# Designing an antibody Fv against a PC4 domain protein

The target is a Lachnospiraceae protein containing a transcriptional coactivator p15 (PC4) C-terminal domain.

Target sequence: MPDLKYNIIQTLAVLPAVGKWHKELNLIEWGDRKAKYDIRGWNKDRSEMTKGITLSKEEMEYLKESIGGIEI

Starting Fv, numbered sequentially along each chain: VH: QVQLQQPGAELVKPGASVKLSCKASGYTFTDYSMNWVKQRPGQGLEWIGNIYPADDDTNYNEKFKRKATLTVDTSSSTAYMQLSSLTSDDSAVYYCVRGEFGIGSLVYWGQGTLVTVSA VL: DIVMTQAAPSVSVTPGESVSISCRSSKSLLLGLGFSYLYWFLQRPGQSPQLLIYRASNRFSGVPDRFSGSGSGTAFTLRISRVEAEDVGVYYCLQNLDDPSTFGAGTKLELK

A model of the two together, with the target as the first chain:
Amino acid sequence: MPDLKYNIIQTLAVLPAVGKWHKELNLIEWGDRKAKYDIRGWNKDRSEMTKGITLSKEEMEYLKESIGGIEI
Amino acid sequence: QVQLQQPGAELVKPGASVKLSCKASGYTFTDYSMNWVKQRPGQGLEWIGNIYPADDDTNYNEKFKRKATLTVDTSSSTAYMQLSSLTSDDSAVYYCVRGEFGIGSLVYWGQGTLVTVSA
Amino acid sequence: DIVMTQAAPSVSVTPGESVSISCRSSKSLLLGLGFSYLYWFLQRPGQSPQLLIYRASNRFSGVPDRFSGSGSGTAFTLRISRVEAEDVGVYYCLQNLDDPSTFGAGTKLELK
């Protein structure tokens, strides 16, 4: 996992830290794959990552629509 | 040095299947995608699909989903594309193409295999 | 599917002069604040395509600096200065933003 090549194209959201980890929503290229949305924890200098979830553009669009009406 | 070796030609009959090979060398086979591209004589280029050898994640152009099957053999560093139910429309040059980090999917090209479908 | 249009099927140029080749996409190829996922290839007679320009404006390794790419979003240009005999062939643009990756129909470069 940590030795996978990646390129963070754009950071879309950074959540408050829990311990040493900040959860982030990013657009990421993993290896030579097309970019996808990604939610996972990163430490302060982004040298380490947790396991996370990768979303396609279609999945992210559906999620965005689904959560837009949720009251928190 | 990255090399993708493909047979020069295949002669096949209509209705049959053919399995095209792409032997990779000069890099760690499992680190990069392998893509396949079709070129009919005098016509443009079409992306068929790709496979990621590390986890066999395979993606197809919908146009080729019922025509092509992509596989890999990591022990021999060889990618394969099987074409089924061949017709004259399948006569073309087929390239294997390796991706590259920070660049994209279609970076290093094999020499291509000329497939001729003839009765 | 994203449609890639190369309006000119061919261009003619006098050796040593410059030529531009255009490519348009049916959808913006710019992702977020990052890159336009537009690529240029040359296919010389009897050869495989070779990558010239990636992400609209970056020359691939070993490509002479007389090749340059420009444009963003939906409109892109490949410029070839000081055209040489070795530049003869068909130039293709490609989008690599969405599956399926799609190519333009090609523009053949001919010498006058």
């Amino acid at each position: 996992m940590p030795d996978l090549k990646y390129n963070i194209i754009q950071t879309l959201a950074v959540l408050p830290a829990v311990g040493k980890w900040h959860k982030e929503l990013n657009l990421i290229e993993w290896g030579d794959r097309k970019a996808k949305y990604d939610i996972r924890g990163w430490n302060k200098d982004r040298s380490e990552m947790t396991k996370g979830i990768t979303l396609s553009k279609e999945e992210m669009e559906y999620l965005k629509e689904s959560i837009g009406g949720i009251e928190i | 040095q990255v090399q993708l070796q493909q047979p020069g030609a295949e002669l096949v009959k209509p209705g049959a299947s053919v399995k095209l090979s792409c032997k990779a060398s000069g890099y760690t086979f499992t680190d990069y995608s392998m893509n396949w591209v079709k070129q009919r004589p005098g016509q443009g280029l079409e992306w068929i699909g790709n496979i990621y050898p590390a986890d066999d994640d395979t993606n197809y152009n919908e146009k080729f989903k019922r025509k092509a099957t992509l596989t890999v053999d990591t022990s021999s560093s060889t990618a394969y594309m099987q074409l089924s139910s061949l017709t004259s429309d399948d006569s073309a040059v087929y390239y294997c193409v390796r991706g590259e980090f920070g660049i994209g999917s279609l970076v290093y090209w094999g020499q291509g295999t000329l497939v001729t479908v003839s009765a | 599917d994203i449609v890639m249009t190369q309006a000119a099927p061919s261009v003619s140029v006098t050796p040593g002069e410059s030529v531009s080749i255009s490519c348009r996409s049916s959808k913006s190829l710019l992702l977020g604040l990052g890159f336009s996922y537009l690529y240029w290839f040359l296919q010389r007679p009897g050869q495989s395509p070779q990558l010239l320009i990636y992400r609209a404006s970056n020359r691939f390794s070993g490509v002479p600096d007389r090749f340059s790419g420009s444009g963003s979003g939906t409109a892109f240009t490949l410029r070839i200065s000081r055209v040489e005999a070795e530049d003869v062939g068909v130039y293709y643009c490609l989008q690599n933003l969405d599956d399926p990756s799609t190519f333009g129909a090609g523009t053949k470069l001919e010498l006058k």

All structures and binding outcomes here are computed predictions rather than measurements.

## Trial 1

VL D99E lengthens a CDR-L3 aspartate that packs against target Lys34 and forms a salt bridge with it. Does the variant retain less predicted affinity than the starting sequence?

Yes, it retains less. Glu99 keeps the salt bridge but loses the packing, and VL Tyr37 stops packing against target Glu29. With the charge unchanged, the extra methylene probably spoils the fit. The starting design remains the parent sequence.

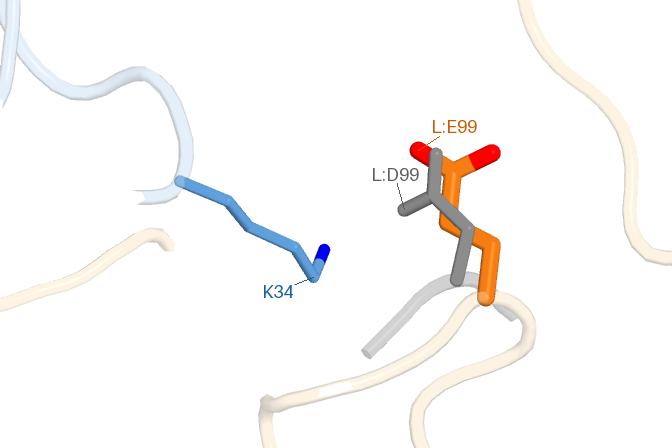
VL D99E beside target Lys34, with the old side chain gray, the new one orange and the target blue. Only one of the repeated predictions is pictured each time, with dashes for its possible hydrogen bonds; the text counts only contacts that most of the models share.

## Trial 2

VH G99D, VL L31I and VL D98E come together. VH Gly99 grazes target Asp32, VL Leu31 rests on target Leu27, and VL Asp98 brushes target Lys34. Is predicted binding tightened or loosened?

Greatly loosened, by the look of it. No reliable complex emerges, and the parent sequence stands. A new carboxylate near target Asp32 could be repelled, but none of the substitutions is tested alone.

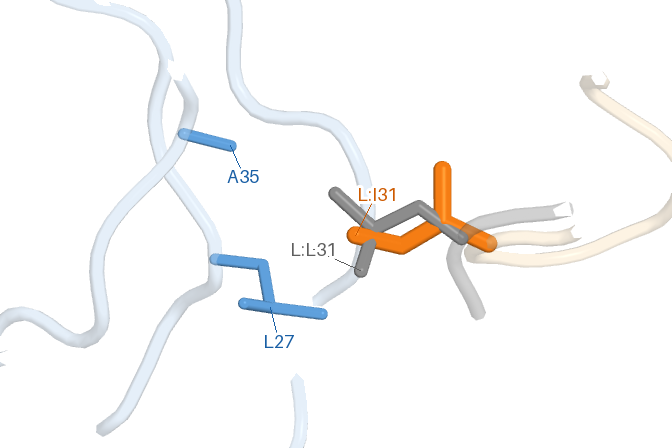
VL L31I overlaid on the parent pose, near target Leu27 and Ala35.

## Trial 3

VL L33N puts a polar amide in CDR-L1, where the leucine's backbone hydrogen-bonds to target Gln10. Is this a predicted upgrade?

Yes, an upgrade, and it becomes the parent sequence. Asn33 gives up that bond and packs against target Ile9, which VL Phe35 now leaves. The loop may settle more comfortably against this strand, though the exchange of contacts does not clearly explain the gain.

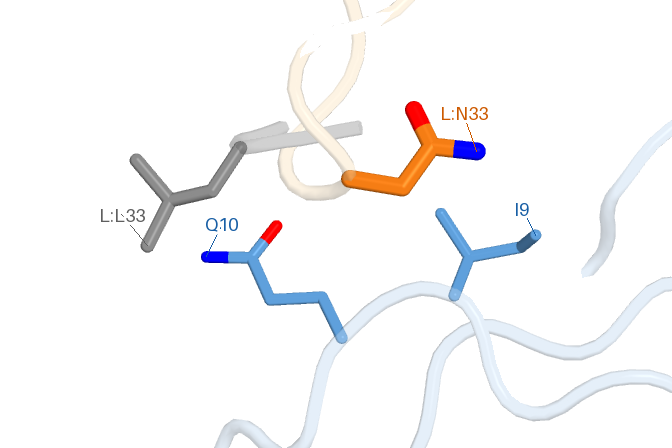
VL L33N with target Ile9 and Gln10.

## Trial 4

VL S101W replaces a CDR-L3 serine that hydrogen-bonds to target Lys34. If the binder carried it, would predicted binding get stronger?

No, it would weaken sharply, leaving no trustworthy binding pose. Tryptophan removes the hydroxyl that can accept a bond from lysine, and its bulk probably crowds the neighboring groups holding that charge. The substitution is dropped.

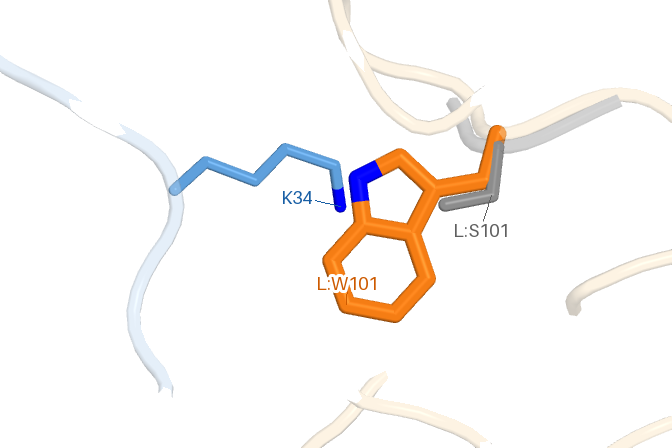
VL S101W overlaid on the parent pose, beside target Lys34.

## Trial 5

VH F101L and S105A accompany VL L31F and S101W. VH Phe101 lies against target Lys5, Tyr6, Asn7 and Gly31, while VH Ser105 skims target Asp32 and Lys34. VL Leu31 packs on target Ile9 and Leu27, and VL Ser101 bonds to target Lys34. Does this variant retain less predicted affinity than the parent sequence?

Yes, far less. It has no dependable pose and is set aside. VL S101W does this on its own, so the result says little about its companions.

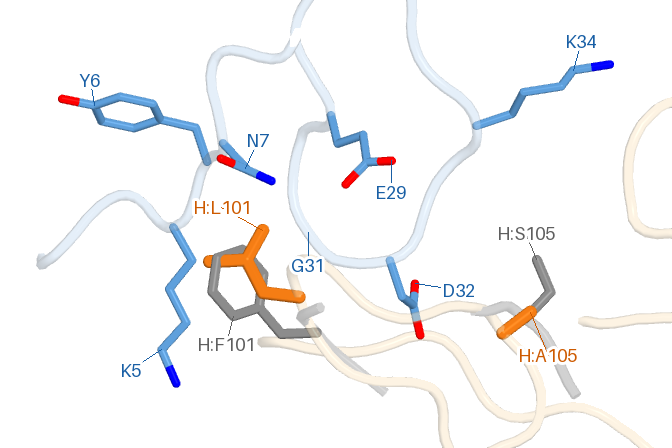
VH F101L and S105A with target Lys5, Tyr6, Asn7, Gly31, Asp32 and Lys34.

## Trial 6

VH S33G joins VL G32W and Y37A. VH Ser33 hydrogen-bonds to target Asp32 through both backbone and side chain. VL Gly32 lightly meets target Ile9 and Gln10, and VL Tyr37 packs against and hydrogen-bonds to target Glu29. Is modelled binding tightened or loosened?

Much loosened, it seems, with no credible placement of the Fv. Losing the serine hydroxyl or forcing an indole into a glycine's space could be responsible, but the effects cannot be separated. Nothing carries forward.

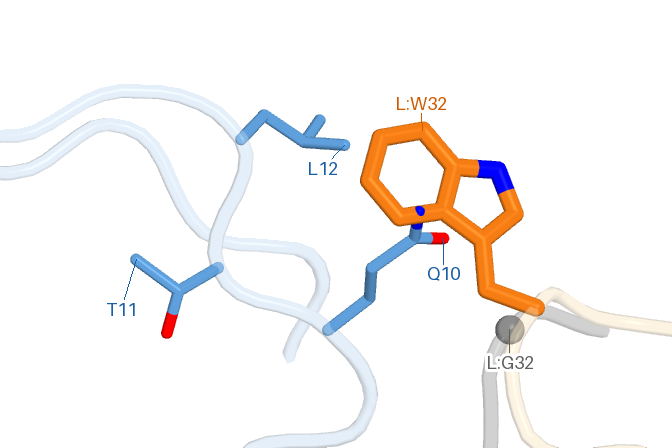
VL G32W overlaid on the parent pose, near target Gln10, Thr11 and Leu12.

## Trial 7

VH D57I and VL N33F, N96A and D99I all make polar positions nonpolar. VH Asp57 forms a salt bridge with target Arg33, and VL Asn33 packs on target Ile9. Target Lys34 has a hydrogen bond with VL Asn96, plus packing and a salt bridge with VL Asp99. Is the set a predicted upgrade?

No, a large downgrade, with no convincing complex. Stripping polar partners from the target's basic loop is a plausible cause, although no single substitution can be blamed. The parent sequence is kept.

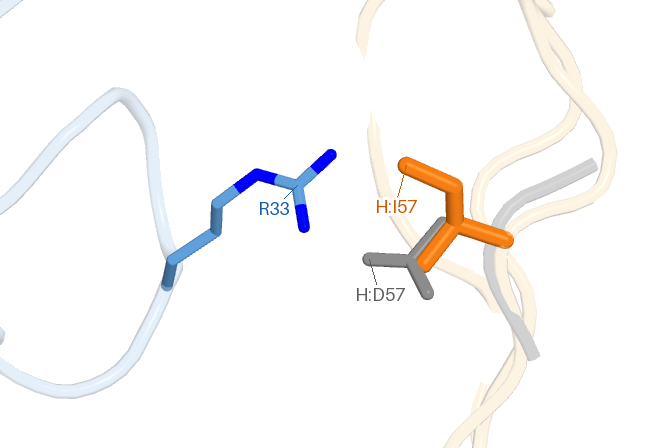
VH D57I overlaid on the parent pose, beside target Arg33.

## Trial 8

VH Y32H, E100A and G102D come with VL F35Y. VH Tyr32 and Glu100 only graze target Asp32, VH Gly102 brushes target Gly31, and VL Phe35 has no lasting target contact. Would these substitutions strengthen predicted binding?

Yes, it would get stronger, and all four enter the parent sequence. VH Ala100 makes a backbone hydrogen bond to target Asp32. VH Asp102 hydrogen-bonds to target Asn7, though it sits near the like charge of target Glu29. VH His32 still only grazes target Asp32, and VL Tyr35 finds no stable partner. The new bonds, or removing an acid near target Asp32, may help, but the credit belongs to the group.

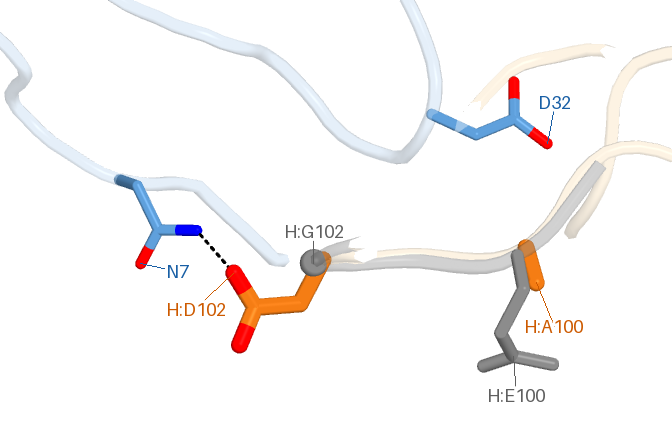
VH G102D and E100A with target Asn7 and Asp32.

## Trial 9

VH S33L, VH S105M and VL L97Y each enlarge a side chain. VH Ser33 hydrogen-bonds to target Asp32, VH Ser105 skims target Asp32 and Lys34, and VL Leu97 just reaches target Lys34. Does the variant retain less predicted affinity than the parent sequence?

Yes, much less. It yields no reliable pose and is discarded. Bulky groups probably suit this charged loop poorly. Both variants lacking VH Ser33 fare badly, though each carries other substitutions.

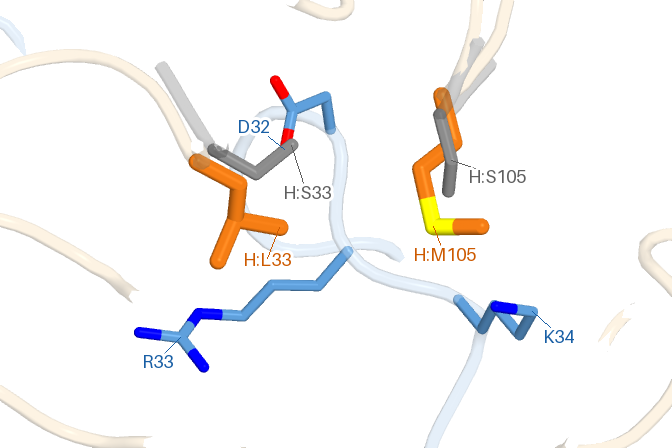
VH S33L and S105M overlaid on the parent pose, near target Asp32, Arg33 and Lys34.

## Trial 10

VL N33V, S36N and Y37P all alter CDR-L1. Asn33 packs on target Ile9, Ser36 has no persistent target contact, and VL Tyr37 packs against and hydrogen-bonds to target Glu29. Is predicted binding tightened or loosened?

Tightened, by the look of it, making this the new parent sequence. Val33 forms a backbone hydrogen bond to target Gln10, while Asn36 and Pro37 make no steady contact. VL Leu31 trades target Ile9 for target Ala35 and Tyr37. VL Leu30 gains a backbone bond to target Lys57, and VL Lys27 is no longer close to that like charge. The VH Ala100 bond to target Asp32 disappears.

Together, the substitutions seem to reshape the loop, perhaps helped by proline's rigidity, in a way that outweighs the lost contacts.

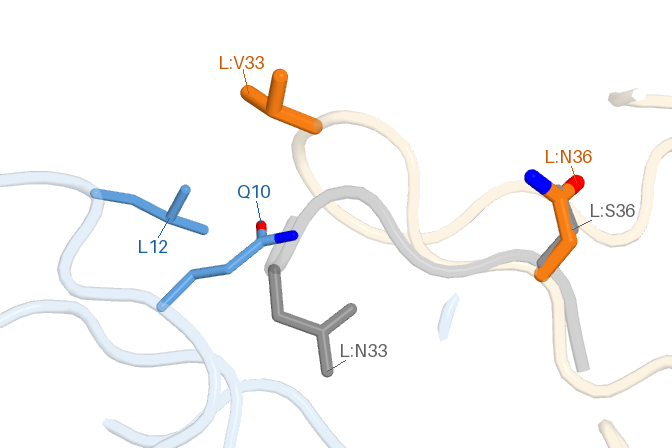
VL N33V and S36N near target Gln10 and Leu12, with the earlier binder overlaid on the new pose.

## Trial 11

VL Y35F removes the hydroxyl from a tyrosine that now packs on target Ile9, Leu27 and Ala35 and hydrogen-bonds to target Glu29. Is it a predicted upgrade?

No, more of a sidegrade. Phe35 keeps the packing without the hydrogen bond, suggesting that the ring matters more than the hydroxyl on this nonpolar patch. The parent sequence keeps tyrosine.

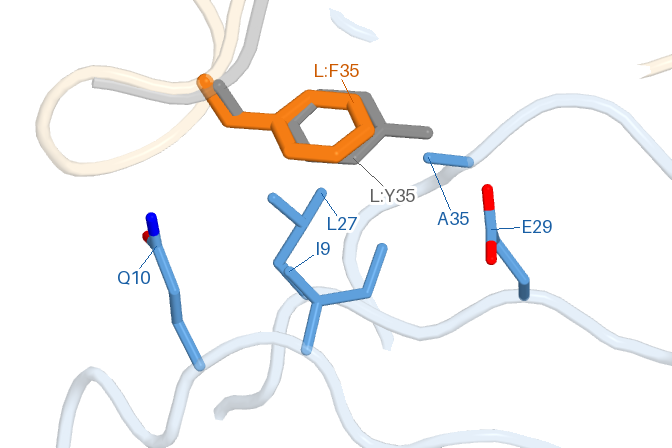
VL Y35F with target Ile9, Leu27, Glu29 and Ala35.

## Trial 12

VH D55G is combined with VL S28A, L30I and L97F. VH Asp55 lightly touches target Arg33. Target Lys57 is grazed by VL Ser28, bonded by the VL Leu30 backbone and packed against by VL Leu97. Would predicted binding get stronger?

No, it would weaken greatly, so the set is rejected. VL Phe97 still packs on target Lys57, but the other new residues lose touch with the target. VL Leu31 leaves target Ala35 and Tyr37, while VL Tyr35 adds packing against target Glu29. A disturbed CDR-L1 fit is a likely cause, though no substitution is isolated.

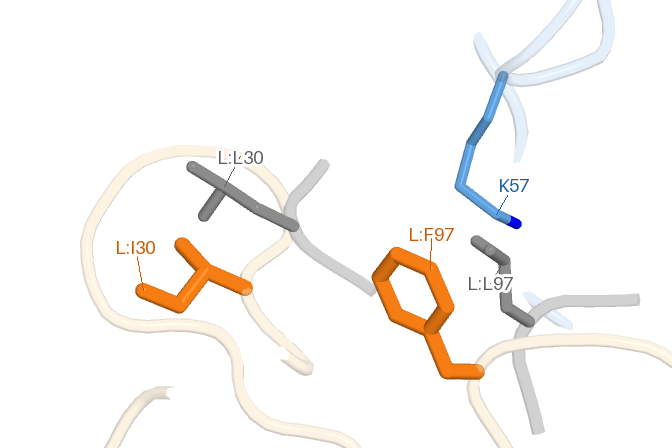
VL L97F and L30I beside target Lys57.

## Trial 13

VH A100N changes a CDR-H3 alanine that now only brushes target Asp32. Does the variant retain less predicted affinity than the parent sequence?

No, it retains about the same, and alanine stays. Asn100 hydrogen-bonds to target Asp32 through its backbone, as alanine does in trial 8. That bond needs no amide side chain and apparently adds little.

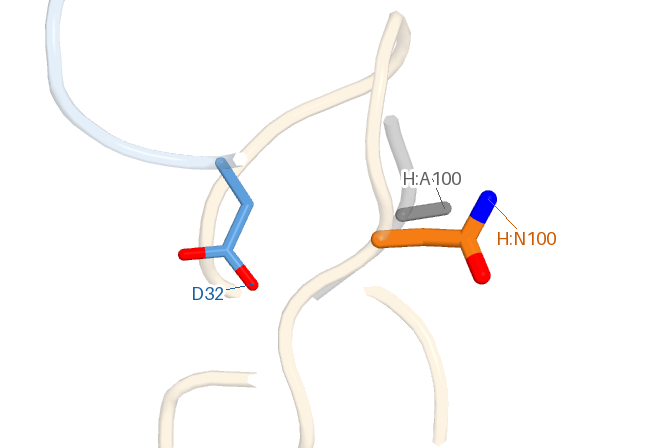
VH A100N beside target Asp32.

## Trial 14

VL Y35K puts a positive charge in place of the ring that covers target Ile9, Leu27 and Ala35 and hydrogen-bonds to target Glu29. Is modelled binding tightened or loosened?

Loosened, it appears, so tyrosine remains. VL Lys35 forms a salt bridge with target Glu29 but keeps only the Ile9 packing. VL Leu31 shifts from target Tyr37 and Lys57 toward Ile9, VL Leu30 loses its backbone bond, and VL Lys27 again approaches target Lys57. VL Asp99 regains packing on target Lys34. The salt bridge probably cannot repay the loss of a ring that seats the loop.

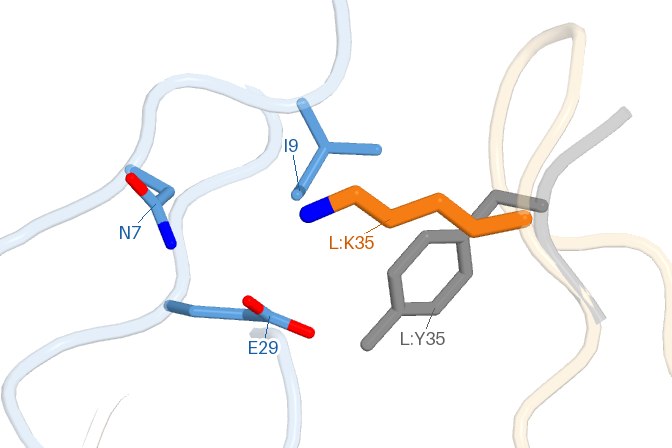
VL Y35K near target Asn7, Ile9 and Glu29, with the earlier binder overlaid on the new pose.

## Trial 15

VH D55H replaces a CDR-H2 aspartate that starts out in a salt bridge with target Arg33 but now scarcely reaches it. Is this a predicted upgrade?

No, another sidegrade, leaving the parent sequence unchanged. His55 makes no lasting contact, probably at little cost because VH Asp57 supplies the arginine's charged partner.

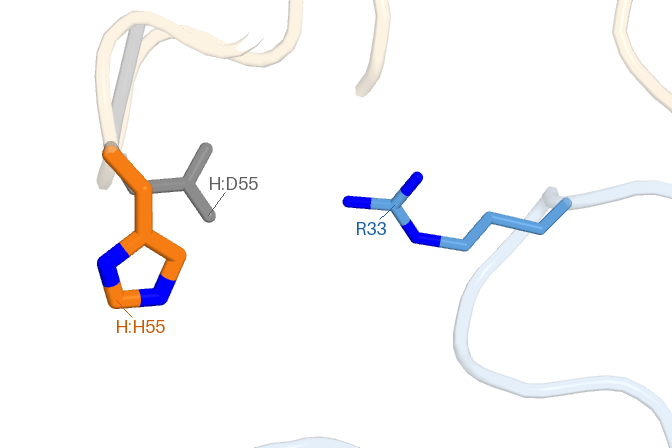
VH D55H beside target Arg33.

## What the predictions favor

The best design comes from trial 10 and carries VH Y32H, E100A and G102D with VL L33V, F35Y, S36N and Y37P. It has a confidently modelled interface and is predicted to bind far better than the start.

Final sequence: VH: QVQLQQPGAELVKPGASVKLSCKASGYTFTDHSMNWVKQRPGQGLEWIGNIYPADDDTNYNEKFKRKATLTVDTSSSTAYMQLSSLTSDDSAVYYCVRGAFDIGSLVYWGQGTLVTVSA VL: DIVMTQAAPSVSVTPGESVSISCRSSKSLLLGVGYNPLYWFLQRPGQSPQLLIYRASNRFSGVPDRFSGSGSGTAFTLRISRVEAEDVGVYYCLQNLDDPSTFGAGTKLELK

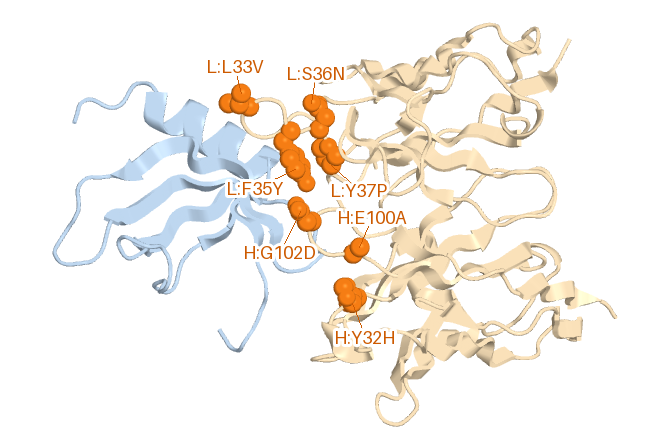
The final complex, with the target pale blue, the binder pale orange and side chains that differ from the start as orange spheres.

Around the target's charged loop, the predictions favor compact polar partners. VH Ser33 bonds to target Asp32, and VH Asp57 and Tyr52 hold target Arg33. VL Asn96, Asp99 and Ser101 surround target Lys34. Nearby, VH Phe101 covers target Lys5 through Asn7 and Gly31, and VL Arg55 pairs with target Glu29.

On the patch formed by target Ile9, Leu27 and Ala35, they favor an aromatic ring at VL 35, either tyrosine or phenylalanine, with VL Leu31 alongside. The CDR-L1 backbone should stay placed to bond with target Gln10, Tyr37 and Lys57. VH 55 and 100 tolerate the substitutions tried there alone.

The predictions argue against glutamate at VL 99, tryptophan at VL 101 and lysine at VL 35. More tentatively, they discourage adding bulk or removing polar partners around target Asp32 through Lys34.